# Fitting a helical minibinder to a bacterial DUF374 domain-containing protein

The site on this bacterial DUF374 domain-containing protein posed a problem of mixed chemistry. Aliphatic and aromatic side chains lay beside acidic and basic ones, so a binder had to cover nonpolar surface while leaving charged groups either paired or in water.

Target sequence: MKKHLDYLVINAAPCLAYWIIRFISFTMRKQYVNFEGYRAKLDRGEKIILAFWHGRLLMMPYSYPGKSITILVSQSKDGELIARTVKGFGIESVRGSSTRGWISGIKGLLRSVQAGRDVAITPDGPKGPKEKAQMGAVQIARATGLPIIPVSFNASRKKIFRSWDSFILPYPFSKGVFICGEPVLVDAKSGPVEMEAARLKLEYTLNRLSREADGYFAG

Starting binder, 67 residues: SLRRRMIDIFFIALGYLTIFGGKDKGKSPQEIADALREVVKDAESEGASKRAVNYLKRLDRIFEKLA

In silico complex, binder last:
């Protein structure tokens, strides 16, 4: 009895989450700030590393105007839910190992770049701390030469969960804004000092975009 | 209206995800009930119908009977 109910929930939850995202999106008036350069890069066939804070991830399928992207998710139940949910949008995922942290996930993203796909990463995931960039995005940028494209999001009406990432769930019929920042580039010859500077630049940029997004509907 | 029906469907779906997600994460019955009460409050403020709000208030009890 309990086993059958759990089975139904596990298989239904990604479908339900996918349709909730679709409902929110259908009823949302979306605005895109500073997306012209980002769209032009993708239209030219250039590859990118999309970066956003973990708590702002829900509507990010609608921030990507390209053709093929892979996201890094954890092996947790939350990561499995995310992976199954985004599959409905045609987004592939690679899983990070809890035994080796993000190392296997980073290698999976690198393989996706080699296969000609864009990649996405949440620099503060999977466990935070919130809005503190870890080195993974910068490591991929150095290894691939790809620009990191920072994006943030906010909605005019939303629920903010009391989770570690302060997860944002926009409500139907709200307004949404996606804000794109300047690309972050990491030279292939970067040593520890340059890598830390790039990490801080990414963190600062994402936090600035988030403040801009948070203030967007004040008024 | 169609808008209200869409709001009702959204919040009913959120109620189900709150209960199932909470049970999957090992949350206590009180924690799930607290989260569901927040869903009810938000459904009211977002204009959900009285029927949908009442259904949300009973949803936790319906789910517990199935378990």
């Amino acid at each position: 009895m309990k086993k059958h109910l759990d089975y139904l929930v596990i298989n239904a939850a990604p479908c339900l989450a996918y349709w909730i995202i679709r409902f929110i999106s259908f009823t949302m008036r979306k605005q895109y700030v500073n997306f012209e350069g980002y769209r032009a890069k993708l239209d030219r066939g250039e590859k990118i590393i999309l970066a956003f804070w973990h708590g702002r991830l829900l509507m990010m399928p609608y921030s990507y105007p390209g053709k093929s992207i892979t996201i890094l998710v954890s092996q947790s139940k939350d990561g499995e839910l995310i992976a199954r949910t985004v599959k409905g949008f045609g987004i592939e995922s690679v899983r990070g190992s809890s035994t080796r942290g993000w190392i296997s996930g980073i290698k999976g993203l690198l393989r996706s770049v080699q296969a000609g796909r864009d990649v996405a990463i949440t620099p503060d995931g999977p466990k935070g701390p919130k809005e503190k960039a870890q080195m993974g995005a910068v490591q991929i940028a150095r290894a691939t030469g790809l620009p990191i494209i920072p994006v943030s999001f906010n909605a005019s009406r939303k629920k903010i969960f009391r989770s570690w990432d302060s997860f944002i769930l926009p409500y139907p019929f709200s307004k949404g804004v996606f804000i794109c920042g300047e690309p972050v580039l990491v030279d292939a010859k970067s040593g520890p000092v340059e890598m830390e500077a790039a990490r801080l630049k990414l963190e600062y940029t994402l936090n600035r975009l988030s403040r801009e997004a948070d203030g967007y509907f004040a008024g | 209206s169609l808008r209200r029906r869409m709001i009702d469907i959204f919040f009913i779906a959120l109620g189900y995800l709150t209960i199932f997600g909470g049970k999957d994460k090992g949350k206590s019955p009180q924690e799930i009930a607290d989260a569901l009460r927040e869903v009810v409050k938000d459904a009211e403020s977002e204009g959900a119908s009285k029927r949908a709000v009442n259904y949300l208030k009973r949803l936790d009890r319906i789910f517990e009977k199935l378990a």

All structures were computed, and each effect came from comparing predicted interfaces rather than from measurement. Each mutant was made from the best design so far, the incumbent, and judged against it.

## I7K+D42L

On the binder's first helix, Ile7 lay against target Phe173. On its second, Asp42 formed a salt bridge with target Lys159 and a hydrogen bond to Tyr171. Predicted binding by the I7K+D42L mutant trailed far behind that of the incumbent. No reliable complex emerged. Placing a charge against an aromatic ring and removing a polar partner could both have hurt, but their effects were not separated.

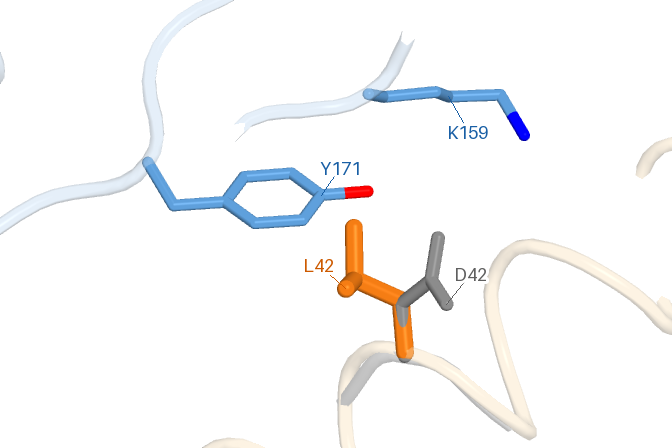
D42L overlaid on the incumbent's pose, with the old side chain gray, the new one orange, and target Lys159 and Tyr171 blue. Only one of the repeated predictions is pictured each time, with dashes for its possible hydrogen bonds; a bond that most other predictions lack is treated as absent in the text.

## R3H+F10Q

Binder Arg3 touched target Phe173 and approached the like charge of Arg157, while binder Phe10 sat among target Ile20, Ile24, Leu169, Tyr171 and Pro172. The model estimated that R3H+F10Q greatly diminished binding. It could not place the binder with confidence. Any relief of charge repulsion was apparently outweighed, perhaps by the loss of the ring.

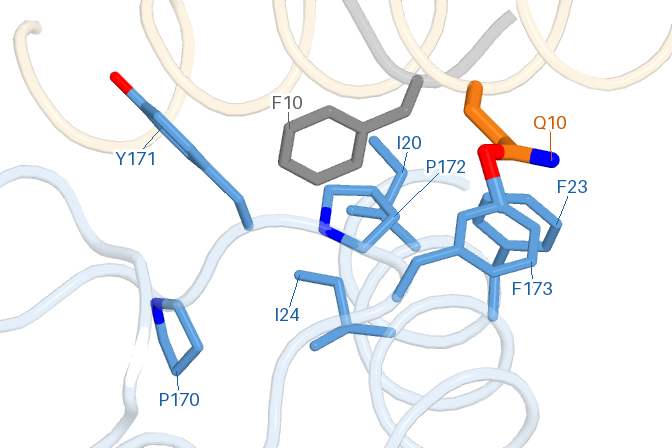
F10Q among target Ile20, Phe23, Ile24, Tyr171 and Pro172.

## F10N

This replacement exchanged only Phe10, in its nonpolar pocket, for a small amide. The F10N mutant was predicted to bind the target far worse. Its position on the target was uncertain. Asparagine probably left space unfilled and gave up water without finding good hydrogen bonds.

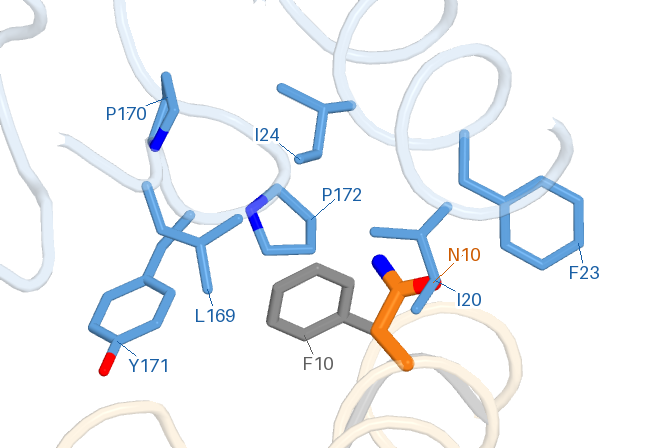
F10N overlaid on the incumbent's pose, near target Ile20, Ile24 and Tyr171.

## F10V+L14I

Branched aliphatic residues replaced binder Phe10 and, one turn along, Leu14, which touched target Leu169. The sequence containing F10V+L14I bound much more loosely in the model. Val10 reached only target Pro172, while Ile14 met Leu169 and Tyr171. The binder shifted: its Met6 left target Phe26, and its Leu17 traded target Leu16 for Phe161. Valine was probably too short for the pocket, although L14I may have contributed.

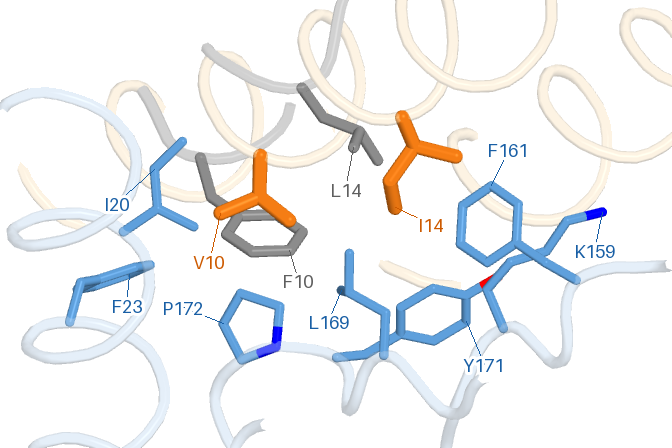
F10V+L14I with target Ile20, Phe161, Leu169, Tyr171 and Pro172.

## L17P

Binder Leu17 rested on Ala13, Leu16 and Ile20 of a target helix. The prediction put L17P far behind the incumbent. No dependable binding mode was found. Proline lacks the backbone hydrogen that a helix uses, so it may have distorted the first helix as well as removing leucine's contacts.

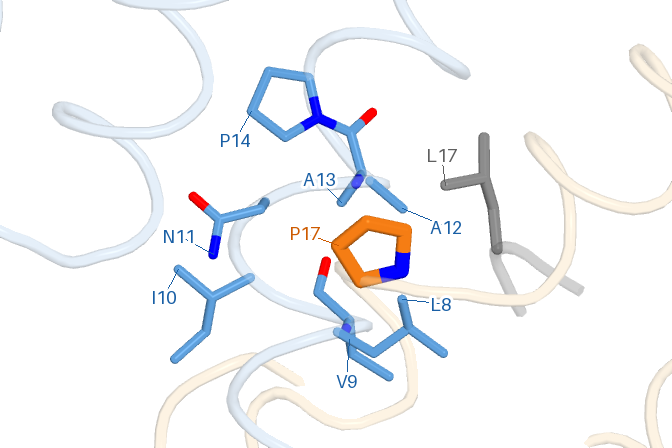
L17P overlaid on the incumbent's pose, beside target Val9, Ala12 and Ala13.

## F10D

Here a carboxylate replaced the binder ring that spanned target Ile20 and Pro172. Computed binding by F10D fell far short of the incumbent's. The complex was poorly defined, plausibly because stripping water from a charge is costly in nonpolar surroundings.

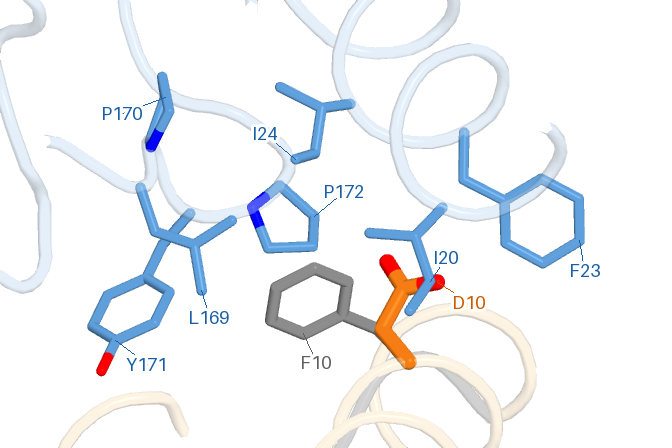
F10D overlaid on the incumbent's pose, among target Ile20, Ile24 and Pro172.

## F20L

Farther along the first helix, binder Phe20 touched only target Val9. The model estimated that F20L boosted binding, and this mutant became the incumbent. Leu20 kept Val9 and added target Ala12 and Ala13, suggesting that leucine fitted these small side chains better than a flat ring did. Elsewhere, binder Asp24 gained a backbone hydrogen bond to target Lys77, and binder Glu38 lost its salt bridge with target Arg162.

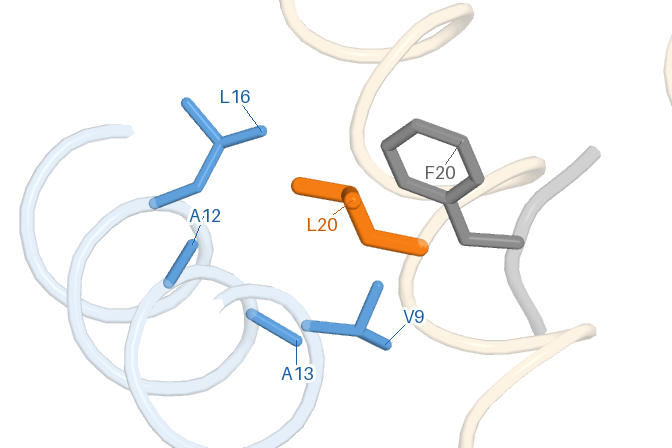
F20L against target Val9, Ala12, Ala13 and Leu16.

## F10Q

In the new incumbent, Phe10 contacted target Ile20, Phe23, Ile24, Tyr171 and Pro172. The F10Q mutant was predicted to bind far worse. It had no trustworthy placement. Glutamine was thus damaging even without R3H, presumably because its amide suited the pocket poorly despite a longer reach than asparagine's.

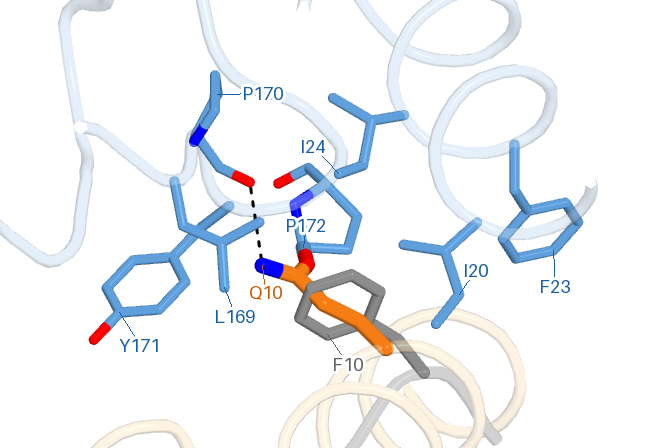
F10Q surrounded by target Ile20, Phe23, Ile24, Tyr171 and Pro172.

## L20M+K25W

Binder Leu20 covered target Val9, Ala12 and Ala13, and binder Lys25 formed a salt bridge with target Asp78. The sequence containing L20M+K25W was modelled as binding much more loosely. Yet Met20 added target Leu16, and Trp25 touched Lys77, Asp78 and Leu81, with a hydrogen bond to Asp78. The lost charge pair may have mattered more than the broader contact, but a cost from methionine could not be excluded.

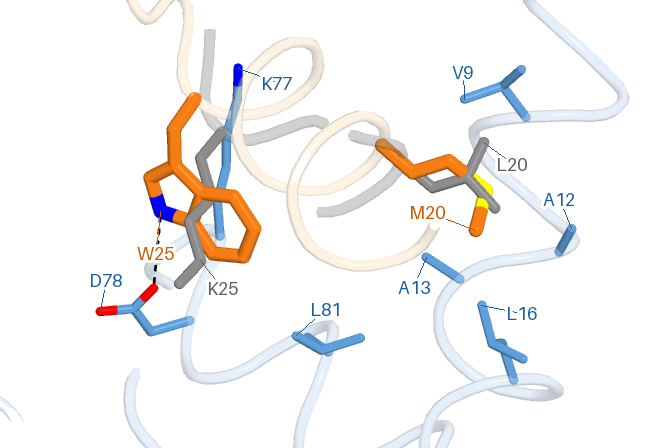
L20M+K25W with target Val9, Leu16, Lys77, Asp78 and Leu81.

## A13G

The methyl group of binder Ala13 met target Ile20. In the prediction, A13G came out about level with the incumbent, and alanine was retained. Gly13 only grazed target Leu16 and Ile20, so the methyl contact seemed to contribute little.

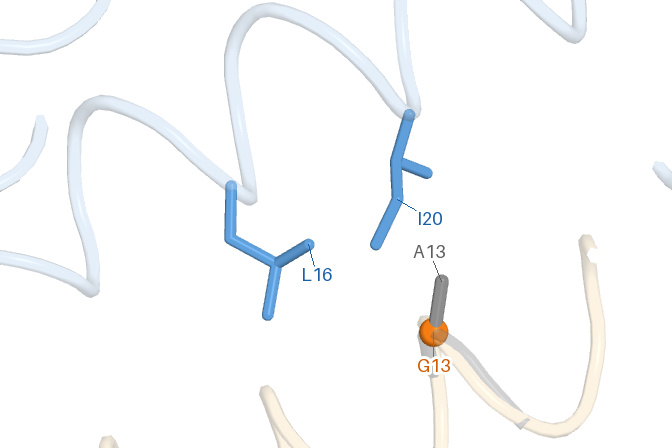
A13G opposite target Leu16 and Ile20.

## F10S+E38D

These replacements shortened binder Phe10 in its pocket and Glu38 on the second helix, which paired with target Lys159. Predicted binding by F10S+E38D lagged far behind the incumbent's. No convincing arrangement was obtained. Serine probably left a cavity, and aspartate may have reached the lysine less easily, though E38D was never examined alone.

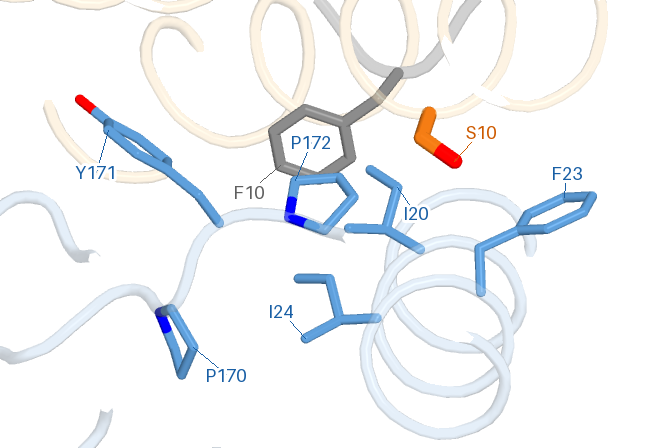
F10S near target Ile20, Phe23, Ile24 and Pro172.

## K25N

Binder Lys25, paired with target Asp78, became a shorter, neutral residue. The model estimated that K25N diminished binding. Asn25 merely brushed target Lys77 and Asp78. As with tryptophan here, the salt bridge disappeared, supporting the inference that the positive charge was useful.

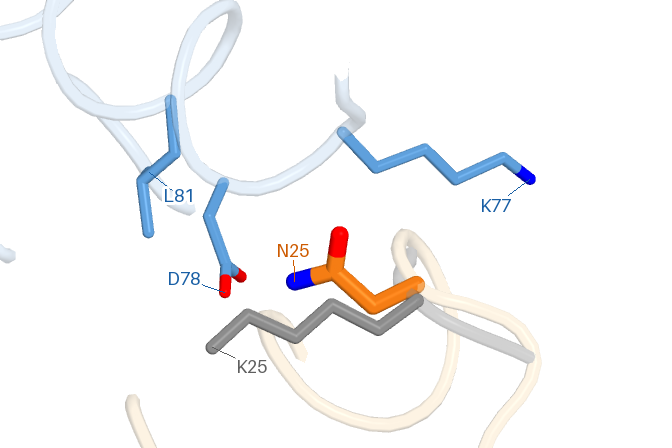
K25N beside target Lys77, Asp78 and Leu81.

## K23I

Binder Lys23 had no persistent contact with the target. The K23I mutant was predicted to bind better and became the incumbent, carrying F20L with it. Ile23 settled against target Val9, while binder Leu20 lost that contact. Isoleucine probably extended the nonpolar face of the helix at a position where lysine had found no partner.

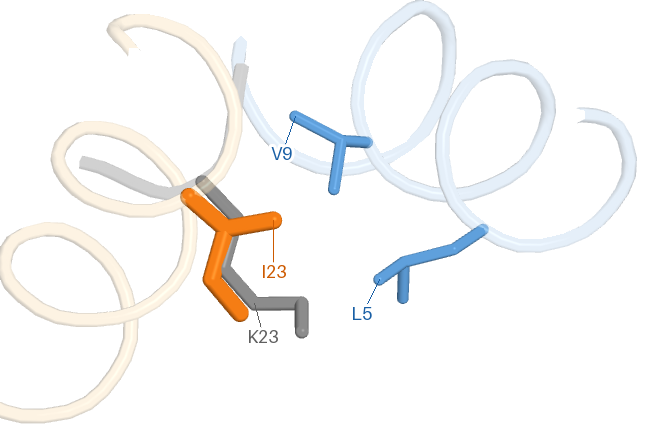
K23I next to target Leu5 and Val9.

## G21I+D24Y

Binder Gly21 made no lasting contact, whereas Asp24 touched target Val9 and had a backbone hydrogen bond to Lys77. The sequence containing G21I+D24Y bound more tightly in the model, and both replacements were kept. Ile21 reached target Leu81. Tyr24 preserved the hydrogen bond and lay against target Val9, Ile10, Lys77 and Leu81, and binder Leu20 regained Val9. The larger side chains probably filled space between two helical segments of the target, though neither could be credited alone.

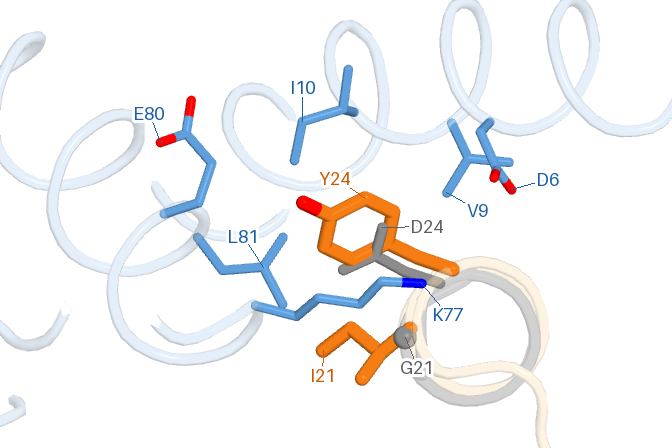
G21I+D24Y among target Val9, Ile10, Lys77 and Leu81.

## F10M

Binder Phe10, still bridging target Ile20, Phe23 and Ile24 to Tyr171 and Pro172, gave way to a flexible nonpolar chain. The computation placed F10M far behind the incumbent. Met10 retained Phe23, Ile24 and Pro172 but lost Ile20 and Tyr171. The pocket apparently needed the breadth of a ring as well as hydrophobicity.

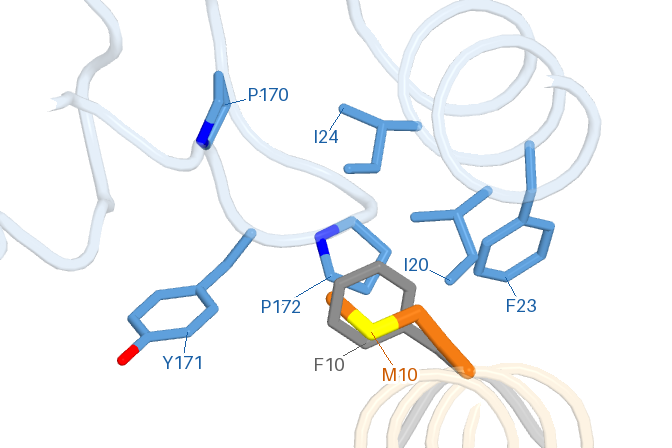
F10M with target Ile20, Phe23, Ile24, Tyr171 and Pro172.

## F10S

Serine replaced the same pocket-filling ring, this time with binder Glu38 intact. Predicted binding by F10S trailed the incumbent's by a wide margin. The binder could not be positioned reliably, which suggested that the contacts added farther along the helix did not compensate for a vacated pocket.

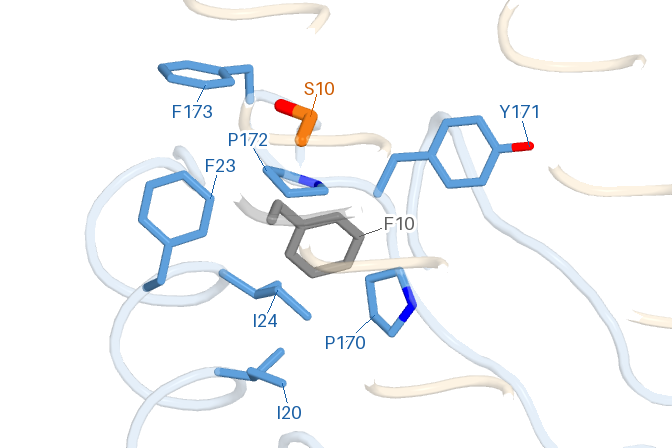
F10S amid target Ile20, Phe23, Ile24, Tyr171 and Pro172.

## The design carrying F20L+G21I+K23I+D24Y

The best design overall combined F20L+G21I+K23I+D24Y. It was predicted to bind far better than the start, and its interface was modelled with confidence.

Final sequence: SLRRRMIDIFFIALGYLTILIGIYKGKSPQEIADALREVVKDAESEGASKRAVNYLKRLDRIFEKLA

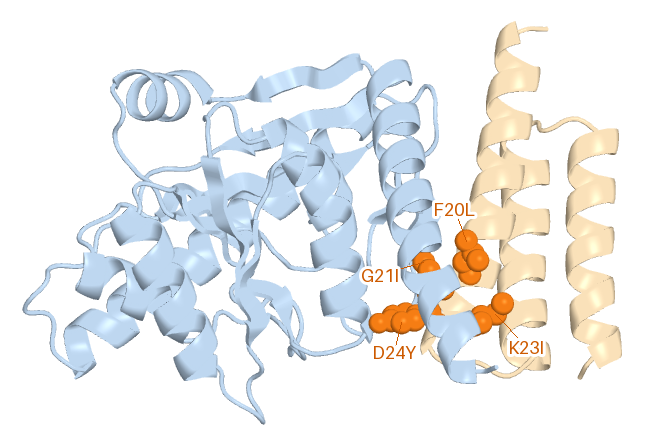
The final complex, with the target pale blue, the binder pale orange, and the side chains of F20L+G21I+K23I+D24Y as orange spheres.

## What the predictions favored

The predictions favored a long nonpolar face on the binder's first helix, anchored by Phe10 between the target helix bearing Ile20 and the loop bearing Tyr171. Leu17 continued that face. Beyond it, the preferred residues were leucine at 20, isoleucine at 23, and Ile21 together with Tyr24, covering the surface around target Val9 and Leu81. Binder position 13 accepted alanine or glycine.

Charge appeared most useful where it had a partner: binder Lys25 with target Asp78, binder Glu38 and Asp42 with target Lys159, and binder Glu46 with target Arg157. Of these, only Lys25 was probed alone. The predictions argued against giving up that lysine, putting proline at 17 and, most consistently, exchanging Phe10 for a small, polar, charged or flexible side chain.